Designing an antibody Fv against a bacterial Sel1 repeat protein

The target is a bacterial Sel1 repeat family protein, possibly a single domain of it: MLKIKSIEVEEYIKRAERGEAEAQFYLGLFYEKGYGVGKNLELAVDWYRKSAEQGNELAVAALKRID

The starting Fv is: VH: QVQLVQSGAEVKKPGASVKVSCKASGYNFKRDTINWMRQAPGQGLEWMGWINTKNGNTTYADKFQGRVTFTLDTSISTAYMELSRLRSDDTAVYYCARADEGSSGGIVVFNIWGQGTLVTVSS VL: DVVMTQSPLSLPVTLGQPASISCRSSQSLVRILGISMLHWYLQKPGQSPQLLIYLADMPFSGVPDRFSGSGSGTDFTLKISRVEAEDVGVYYCMQSVTIPVTFGQGTKLEIK

This is the structural model for those sequences.
Amino acid sequence: MLKIKSIEVEEYIKRAERGEAEAQFYLGLFYEKGYGVGKNLELAVDWYRKSAEQGNELAVAALKRID
Amino acid sequence: QVQLVQSGAEVKKPGASVKVSCKASGYNFKRDTINWMRQAPGQGLEWMGWINTKNGNTTYADKFQGRVTFTLDTSISTAYMELSRLRSDDTAVYYCARADEGSSGGIVVFNIWGQGTLVTVSS
Amino acid sequence: DVVMTQSPLSLPVTLGQPASISCRSSQSLVRILGISMLHWYLQKPGQSPQLLIYLADMPFSGVPDRFSGSGSGTDFTLKISRVEAEDVGVYYCMQSVTIPVTFGQGTKLEIK
């Protein structure tokens, strides 16, 4: 069965692309866990990095755990 | 290093006010929220509210509305909590804590805490 | 308000043995795509609380691998695979799904 992106995921994509650090953290989490999207660790790390670069400490912690 | 350093212990009489300071260092003070909690002796933790350090907006827990005021002095990276009309059951350790992205309706997680300030209210 | 209930409230453990702490909420803590807004803190004797686990199962920076969180919705567990002397203190769960933010009563972990 194909995974269909939820309306919630689409809203977080828009917010993350606009540069919101919290949304970037959540989008990283969605890709890491496969919540509402297919699991994709490369995308998860990319979004976590963008969030961490803005000082999101939860994203920093997530990156340390994955690395 | 990122830290929050609070003002020292206070002893107050019922009816007085107390103002606790919380000085931030090692990060951009105007980026997050400062949250205030208290812990009565032998009891658990109670959230009192937060202040957005970027714009100064406050949210107070209903229990404290009308008695507590949060303020900032951004020139010295310091947040303040003032509690008025003190009662003996306000005796507690008061904590400030930083939350990442808390004020925007996002995750409220307290990753850095001050050391705590004991406020004793006795007649 | 969301009521957070921990069990046990007192947890004596033999050094090197596992420990498990339960946290239940009076309503679902799920906010986004099944993610629960549940966090765990440790308050060591004489210290302020420190973050251990966020979003139910994500370890914070510097937290030893022996700590893990699990659960979703209303039932959550913190586990310590092998208790060390430095783990002594009071463990709190906290919900951040709604205001006011509320904590469990705490679980005091002691070495017996």
């Amino acid at each position: 069965m194909l995974k269909i992106k939820s309306i919630e995921v689409e809203e977080y994509i828009k917010r993350a692309e606009r540069g919101e650090a919290e949304a970037q953290f959540y989008l990283g989490l969605f890709y890491e866990k496969g919540y509402g999207v297919g699991k994709n660790l490369e995308l998860a790390v990319d979004w976590y990095r963008k969030s961490a670069e803005q000082g999101n400490e939860l994203a920093v912690a997530a990156l340390k755990r994955i690395d | 290093q990122v830290q929050l350093v609070q003002s020292g212990a206070e002893v107050k009489k019922p009816g007085a006010s107390v103002k606790v300071s919380c000085k931030a260092s090692g990060y951009n003070f105007k980026r997050d929220t400062i949250n205030w909690m208290r812990q009565a002796p032998g009891q658990g933790l109670e959230w009192m509210g937060w202040i957005n350090t970027k714009n100064g907006n406050t949210t107070y827990a209903d229990k404290f509305q009308g008695r507590v005021t949060f303020t900032l002095d951004t020139s010295i990276s310091t947040a303040y909590m003032e509690l008025s009309r003190l009662r003996s059951d306000d005796t507690a350790v008061y904590y400030c804590a930083r939350a990442d992205e808390g004020s925007s309706g996002g995750i409220v997680v307290f990753n850095i805490w001050g050391q705590g300030t004991l406020v004793t209210v006795s007649s | 308000d969301v009521v957070m209930t921990q069990s046990p409230l007192s947890l004596p453990v033999t050094l090197g043995q596992p420990a498990s702490i339960s946290c239940r909420s009076s309503q679902s803590l799920v906010r986004i795509l099944g993610i629960s807004m549940l966090h765990w803190y440790l308050q060591k004797p004489g210290q302020s609380p420190q973050l251990l686990i966020y979003l139910a199962d994500m370890p914070f920076s510097g937290v030893p691998d022996r700590f893990s969180g699990s659960g979703s919705g209303t039932d959550f567990t913190l586990k310590i695979s092998r208790v060390e002397a430095e783990d002594v203190g009071v463990y709190y769960c906290m919900q951040s799904v709604t205001i006011p933010v509320t904590f469990g009563q705490g679980t005091k972990l002691e070495i017996k």

The site is mostly helical. Its hydrophobic middle includes F25, Y26, L29, F30 and L58, bordered by charged E22, K33 and E57 and by loops carrying Y35 and G55. CDR-H3 sits around E22 and L58, CDR-L1 covers Y26 through Y35, and CDR-L2, with a neighbouring framework tyrosine, spans F25 to R65.

Binder residues are marked VH or VL and numbered sequentially along each chain, and unmarked residues are the target's. Every structure and every effect on binding here comes from computation, not experiment. Each candidate is built on the working design, the best so far, and compared with it.

1. Changing I to V at VH position 107, D to L at VL position 57 and F to L at VL position 60 gives a far poorer predicted binder. Originally, VH I107 in CDR-H3 rests against F25, Y26 and L58, while in CDR-L2, VL D57 forms a salt bridge with K33 and VL F60 covers E57, L58 and A61. The candidate cannot be placed reliably, so lost packing and a lost charge pair are only plausible causes.

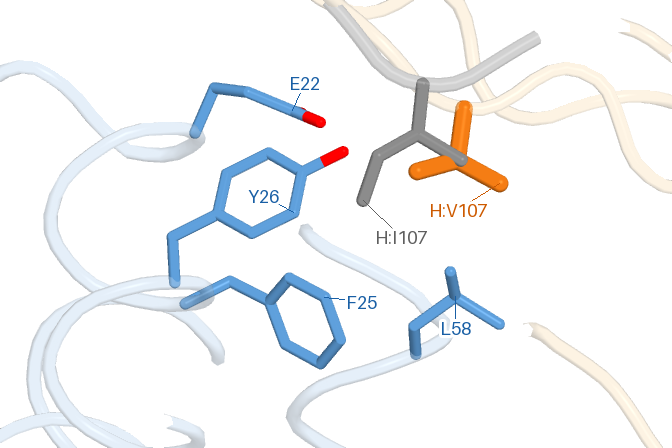
I to V at VH position 107 beside E22, F25, Y26 and L58, with the old side chain gray, the new one orange and target residues blue. In every panel, a dashed line is a polar contact in that particular model; a bond that most other predictions lack is treated as absent in the text.

2. This candidate takes R to G at VH position 31, S to L at VH position 104 and D to I at VL position 57, and is a much poorer predicted binder. VH R31 in CDR-H1 normally hydrogen bonds to the Q54 backbone, and VH S104 grazes E22. No dependable pose emerges, but isoleucine cannot supply the charge that pairs with K33, which may contribute.

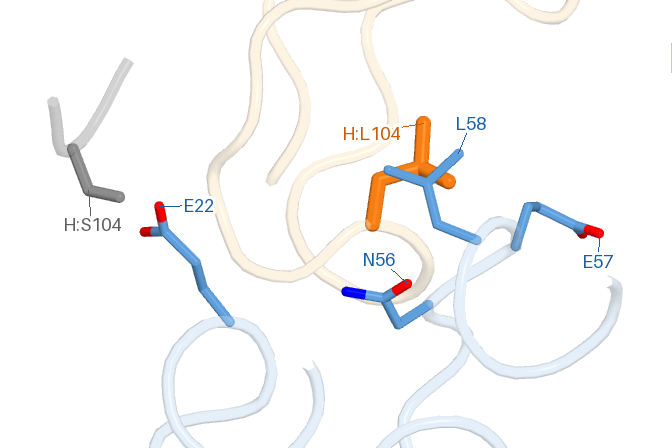
S to L at VH position 104, overlaid on the earlier pose near E22, N56, E57 and L58.

3. With I to F at VL position 32 and P to I at VL position 59, predicted binding is about unchanged. The phenylalanine in CDR-L1 meets the same Y12, Y26 and F30, so its ring finds no new partner. VL I59 only brushes A61 and R65, where proline lies against R65. The starting Fv remains the working design.

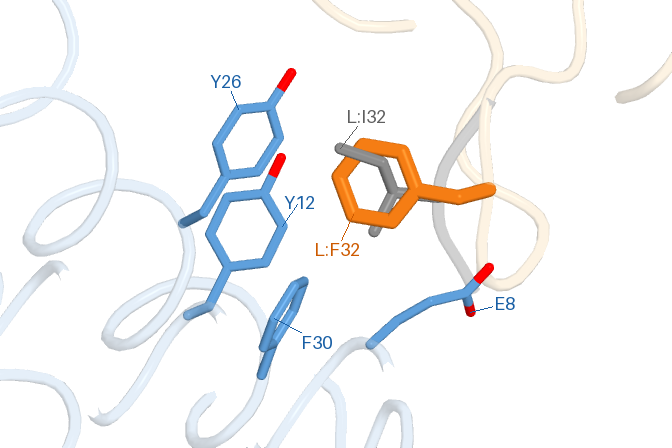
I to F at VL position 32, with E8, Y12, Y26 and F30.

4. Y to W at VL position 54 and F to Y at VL position 60 make a far poorer predicted binder. The framework residue VL Y54 nestles among F25, L58 and A61 and hydrogen bonds to the L58 backbone, with VL F60 alongside. Both replacements stay aromatic but add bulk, and the modelled complex becomes uncertain. This patch may have little room to spare.

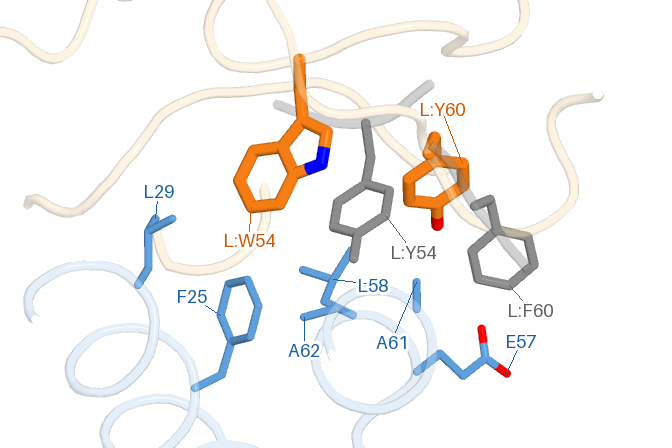
Y to W at VL position 54 and F to Y at VL position 60, near F25, E57, L58 and A61.

5. Combining I to M at VL position 32, Y to L at VL position 54 and M to F at VL position 58 yields a much poorer predicted binder. VL F58 extends the methionine's contact with L29 to F25, L58, A62 and R65, but the Fv shifts. VL M32 and VL L54 hardly reach the target, VL I35 leaves Y26 and L29, and VH R98 loses its salt bridge to E57. VH D100 also approaches the like-charged E22. New contacts, including a salt bridge from VH E101 to R15, apparently do not compensate.

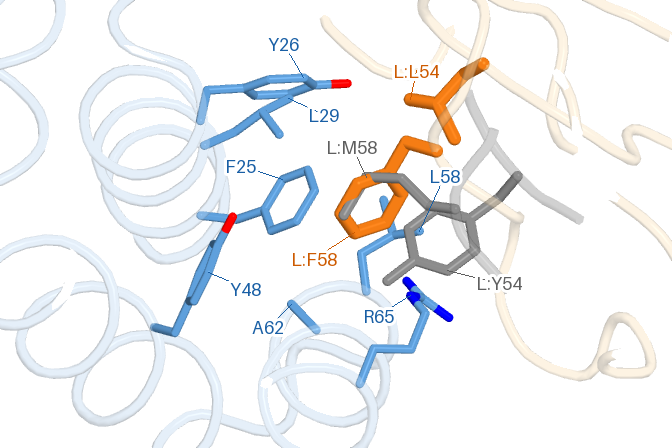
M to F at VL position 58 and Y to L at VL position 54, with F25, Y26, L29, L58 and R65.

6. After D to G at VH position 100 and Y to D at VL position 54, the Fv is a far poorer predicted binder. VH D100 in CDR-H3 ordinarily contacts E57 and hydrogen bonds to its backbone. There is no trustworthy new pose, but a carboxylate in place of the ring against F25 and L58 would be expected to cost both packing and desolvation energy.

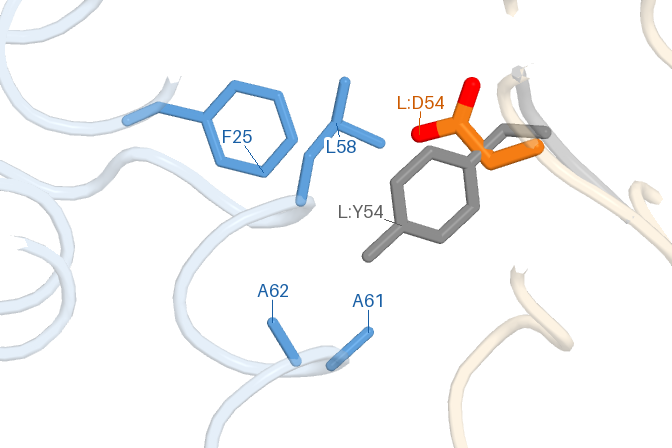
Y to D at VL position 54, overlaid on the earlier pose beside F25, L58, A61 and A62.

7. I to L at VH position 107 with G to D at VL position 34 produces a better predicted binder. Leucine keeps the backbone hydrogen bond to E22 and the contacts with F25, Y26 and L58, and now also leans on E22. In CDR-L1, aspartate reaches Y35, where glycine has no steady contact. Either added contact could account for the gain, and both replacements enter the working design.

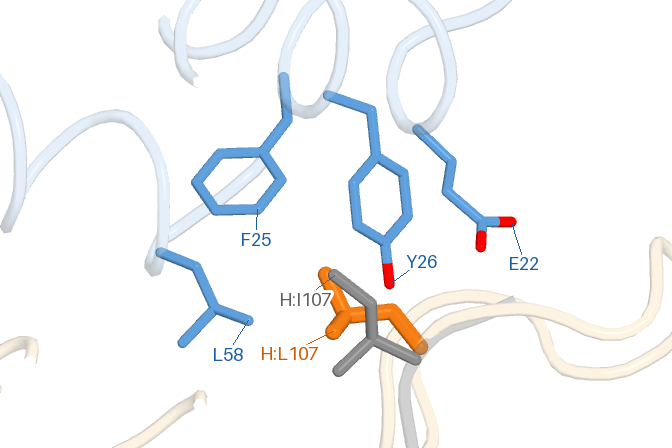
I to L at VH position 107 among E22, F25, Y26 and L58.

8. The candidate with I to M at VL position 32 and Y to W at VL position 54 is a much poorer predicted binder. It alters the residues facing Y12, Y26 and F30 on one side and F25, L58 and A61 on the other, and finds no reliable placement. The tryptophan is shared with candidate 4, which casts suspicion on it, although neither tests it alone.

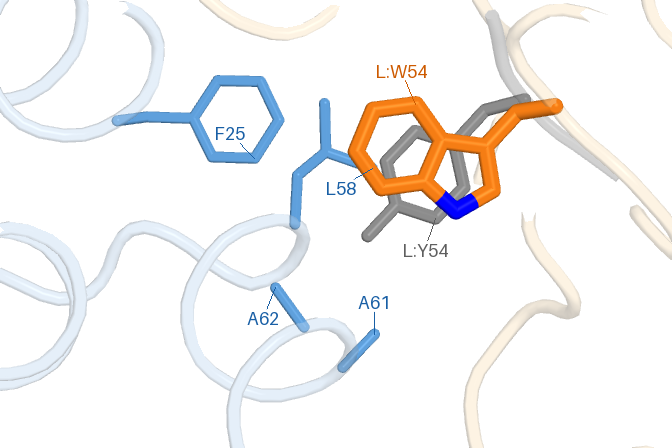
Y to W at VL position 54, with F25, L58, A61 and A62.

9. V to I at VH position 109 and L to K at VL position 33 result in a far poorer predicted binder. The valine's packing against L58 dwindles to a graze, and lysine only skims Y35 and G36, where leucine sits on F30 and Y35. The pose moves, taking VH L107 off F25 and VL M37 off Y26. A charged side chain may suit that aromatic patch badly.

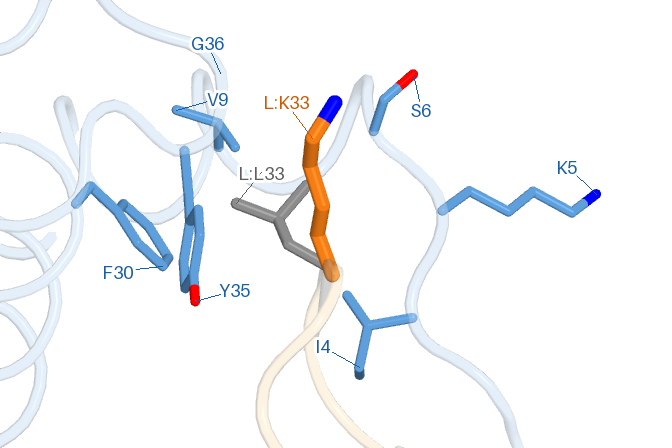
L to K at VL position 33, near F30, Y35 and G36.

10. Making M to W at VL position 37, Y to V at VL position 54 and D to Y at VL position 57 gives a much poorer predicted binder. The original residues contact Y26, the F25 and L58 patch, and K33, respectively. Without a credible model of the complex, crowding, lost ring packing and the missing salt bridge all remain possible explanations.

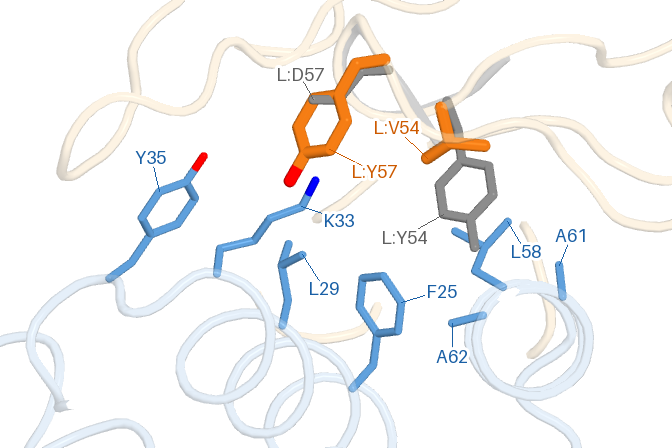
Y to V at VL position 54 and D to Y at VL position 57, overlaid on the earlier pose with F25, K33, L58 and A61.

11. With D to Y at VH position 100 and G to S at VH position 106, the Fv is a better predicted binder. Both old residues make only glancing contact in the working design. Tyrosine now lies across A21, G55 and N56, while serine hydrogen bonds to E22 and, through its backbone, to Y26. CDR-H3 seems to fit more closely, and both replacements are carried forward.

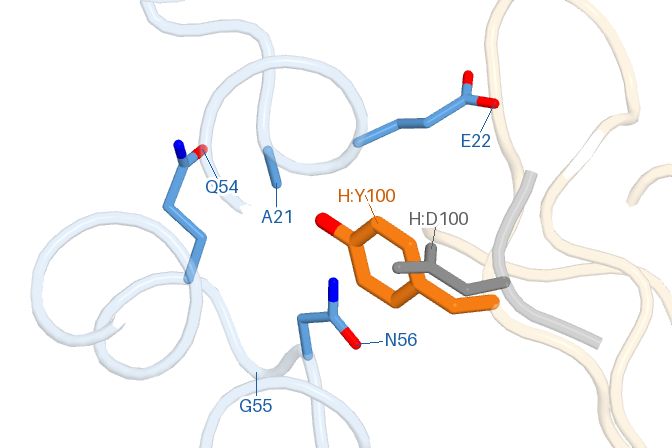
D to Y at VH position 100, beside A21, Q54, G55 and N56.

12. Y to A at VH position 100, G to T at VH position 102 and D to N at VL position 34 leave a comparable predicted binder. Alanine contacts L58 instead of the tyrosine's partners, and threonine, like glycine, scarcely meets E22. VL D34, by now modelled in a salt bridge with K5, gives way to an asparagine against Y35. VH S106 and VH L107 also lose some contact, so the even result is not readily explained, though it suggests the tyrosine is not essential. The working design stands.

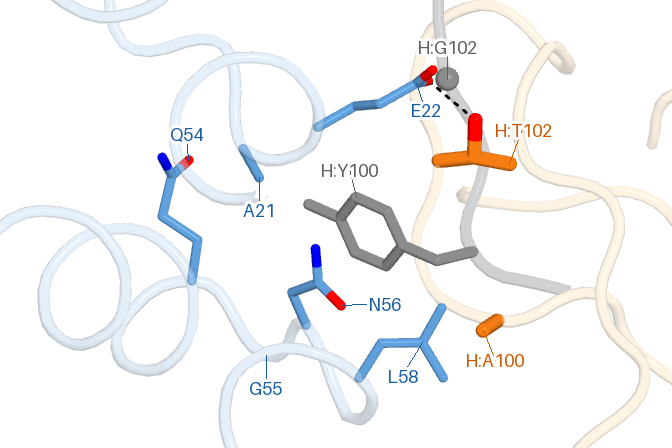
Y to A at VH position 100 and G to T at VH position 102, with A21, E22, G55, N56 and L58.

13. In CDR-L1, R to Y at VL position 31 and I to V at both VL positions 32 and 35 make a better predicted binder. Arginine only grazes E8, whereas tyrosine hydrogen bonds to Y12 and rests against Y26. Both valines give up Y26, with VL V32 sitting on E8 and F30 and VL V35 on L29 and Y35. The smaller side chains may make room for the ring. VH S103 also gains contact with E20, and all three replacements are kept.

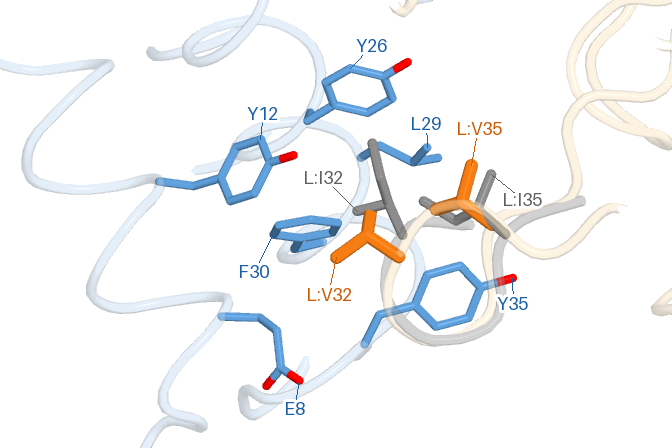
I to V at VL positions 35 and 32, with E8, Y26, L29, F30 and Y35.

14. D to Y at VH position 32 and M to L at VL position 37 hardly alter predicted binding. The CDR-H1 tyrosine adds a hydrogen bond to the G55 backbone where aspartate has no steady partner, and leucine remains as marginal to Y26 as methionine. Hydrogen bonds around E20 and E22 rearrange, so gains and losses may cancel. Neither replacement is retained.

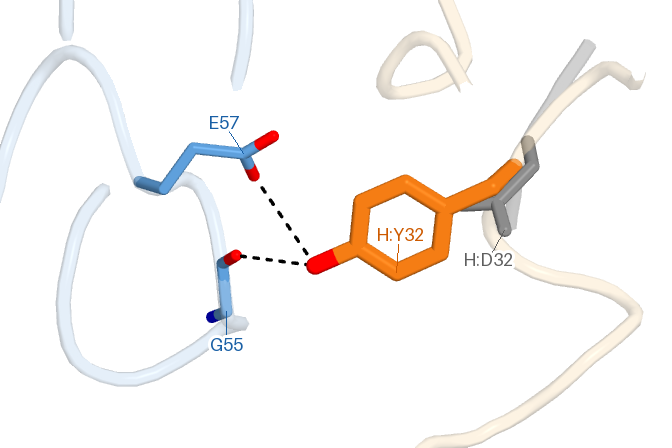
D to Y at VH position 32, near G55 and E57.

15. R to K at VH position 31 with E to G at VH position 101 gives a roughly equivalent predicted binder. Arginine and lysine both merely brush Q54, and glycine just reaches E22 where glutamate has no steady contact. Both positions appear peripheral at this stage, and the working design is unchanged.

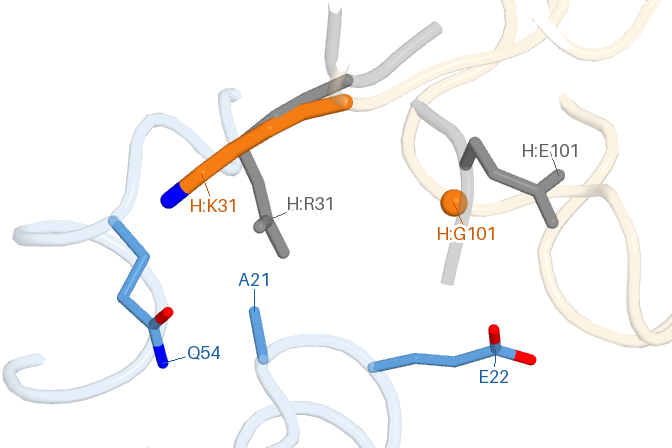
R to K at VH position 31 and E to G at VH position 101, with A21, E22 and Q54.

16. Y to M at VH position 100 and D to S at VL position 57 produce a poorer predicted binder. Methionine settles on N56, E57 and L58, giving up A21, G55 and the tyrosine's current hydrogen bond to the Q54 backbone. Serine loses the K33 salt bridge, and VH L107 slips off Y26. Since candidate 12 tolerates losing the tyrosine, the missing charge pair is a reasonable suspect, though unproven. The candidate is set aside.

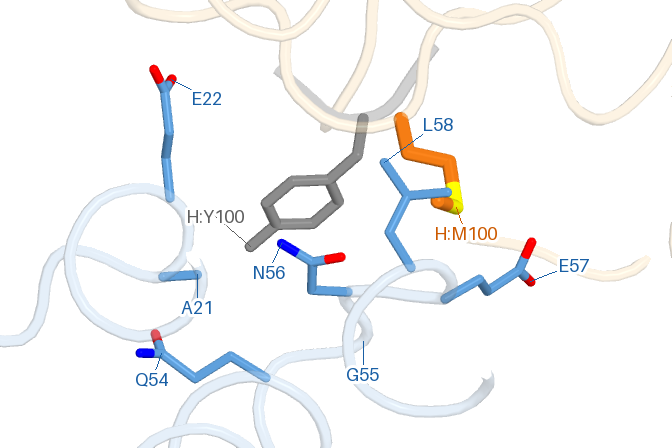
Y to M at VH position 100, with A21, Q54, G55, N56, E57 and L58.

The best design overall is candidate 13, which also carries the replacements from candidates 7 and 11. It is a far better predicted binder than the start, with a confidently modelled interface.

Its sequence is: VH: QVQLVQSGAEVKKPGASVKVSCKASGYNFKRDTINWMRQAPGQGLEWMGWINTKNGNTTYADKFQGRVTFTLDTSISTAYMELSRLRSDDTAVYYCARAYEGSSGSLVVFNIWGQGTLVTVSS VL: DVVMTQSPLSLPVTLGQPASISCRSSQSLVYVLDVSMLHWYLQKPGQSPQLLIYLADMPFSGVPDRFSGSGSGTDFTLKISRVEAEDVGVYYCMQSVTIPVTFGQGTKLEIK

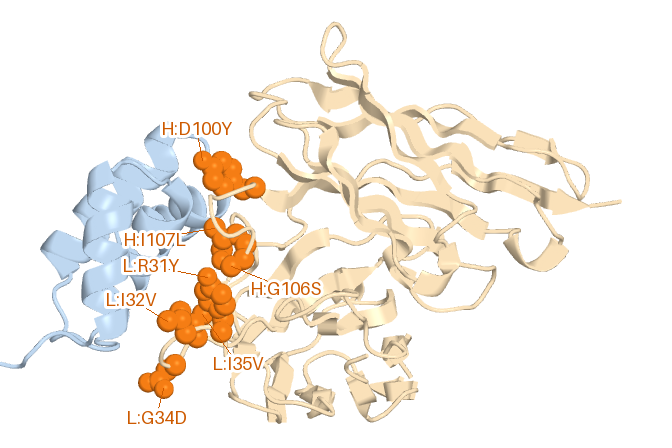
The whole final complex, with the target pale blue, the binder pale orange and side chains that differ from the start as orange spheres.

For this target, the predictions favor closely fitted hydrophobic side chains in the middle of the site. That means leucine at VH position 107 against F25, Y26 and L58, valine at VH position 109 on L58, and tyrosine at VL position 54, packing and hydrogen bonding beside VL F60. In CDR-L1 they favor tyrosine at VL position 31 toward Y12 and Y26, with aliphatic VL V32, VL L33 and VL V35 over L29, F30 and Y35.

Around the edge, they favor small hydrogen-bonding residues at VH positions 103 to 106 facing E22, and the salt bridges from VH R98 to E57 and VL D57 to K33. Tyrosine at VH position 100 fits the G55 loop but appears replaceable. They argue against replacing VL Y54, removing the charge of VL D57 or putting lysine at VL position 33. Every candidate that does so is a poorer predicted binder, although each carries other replacements too.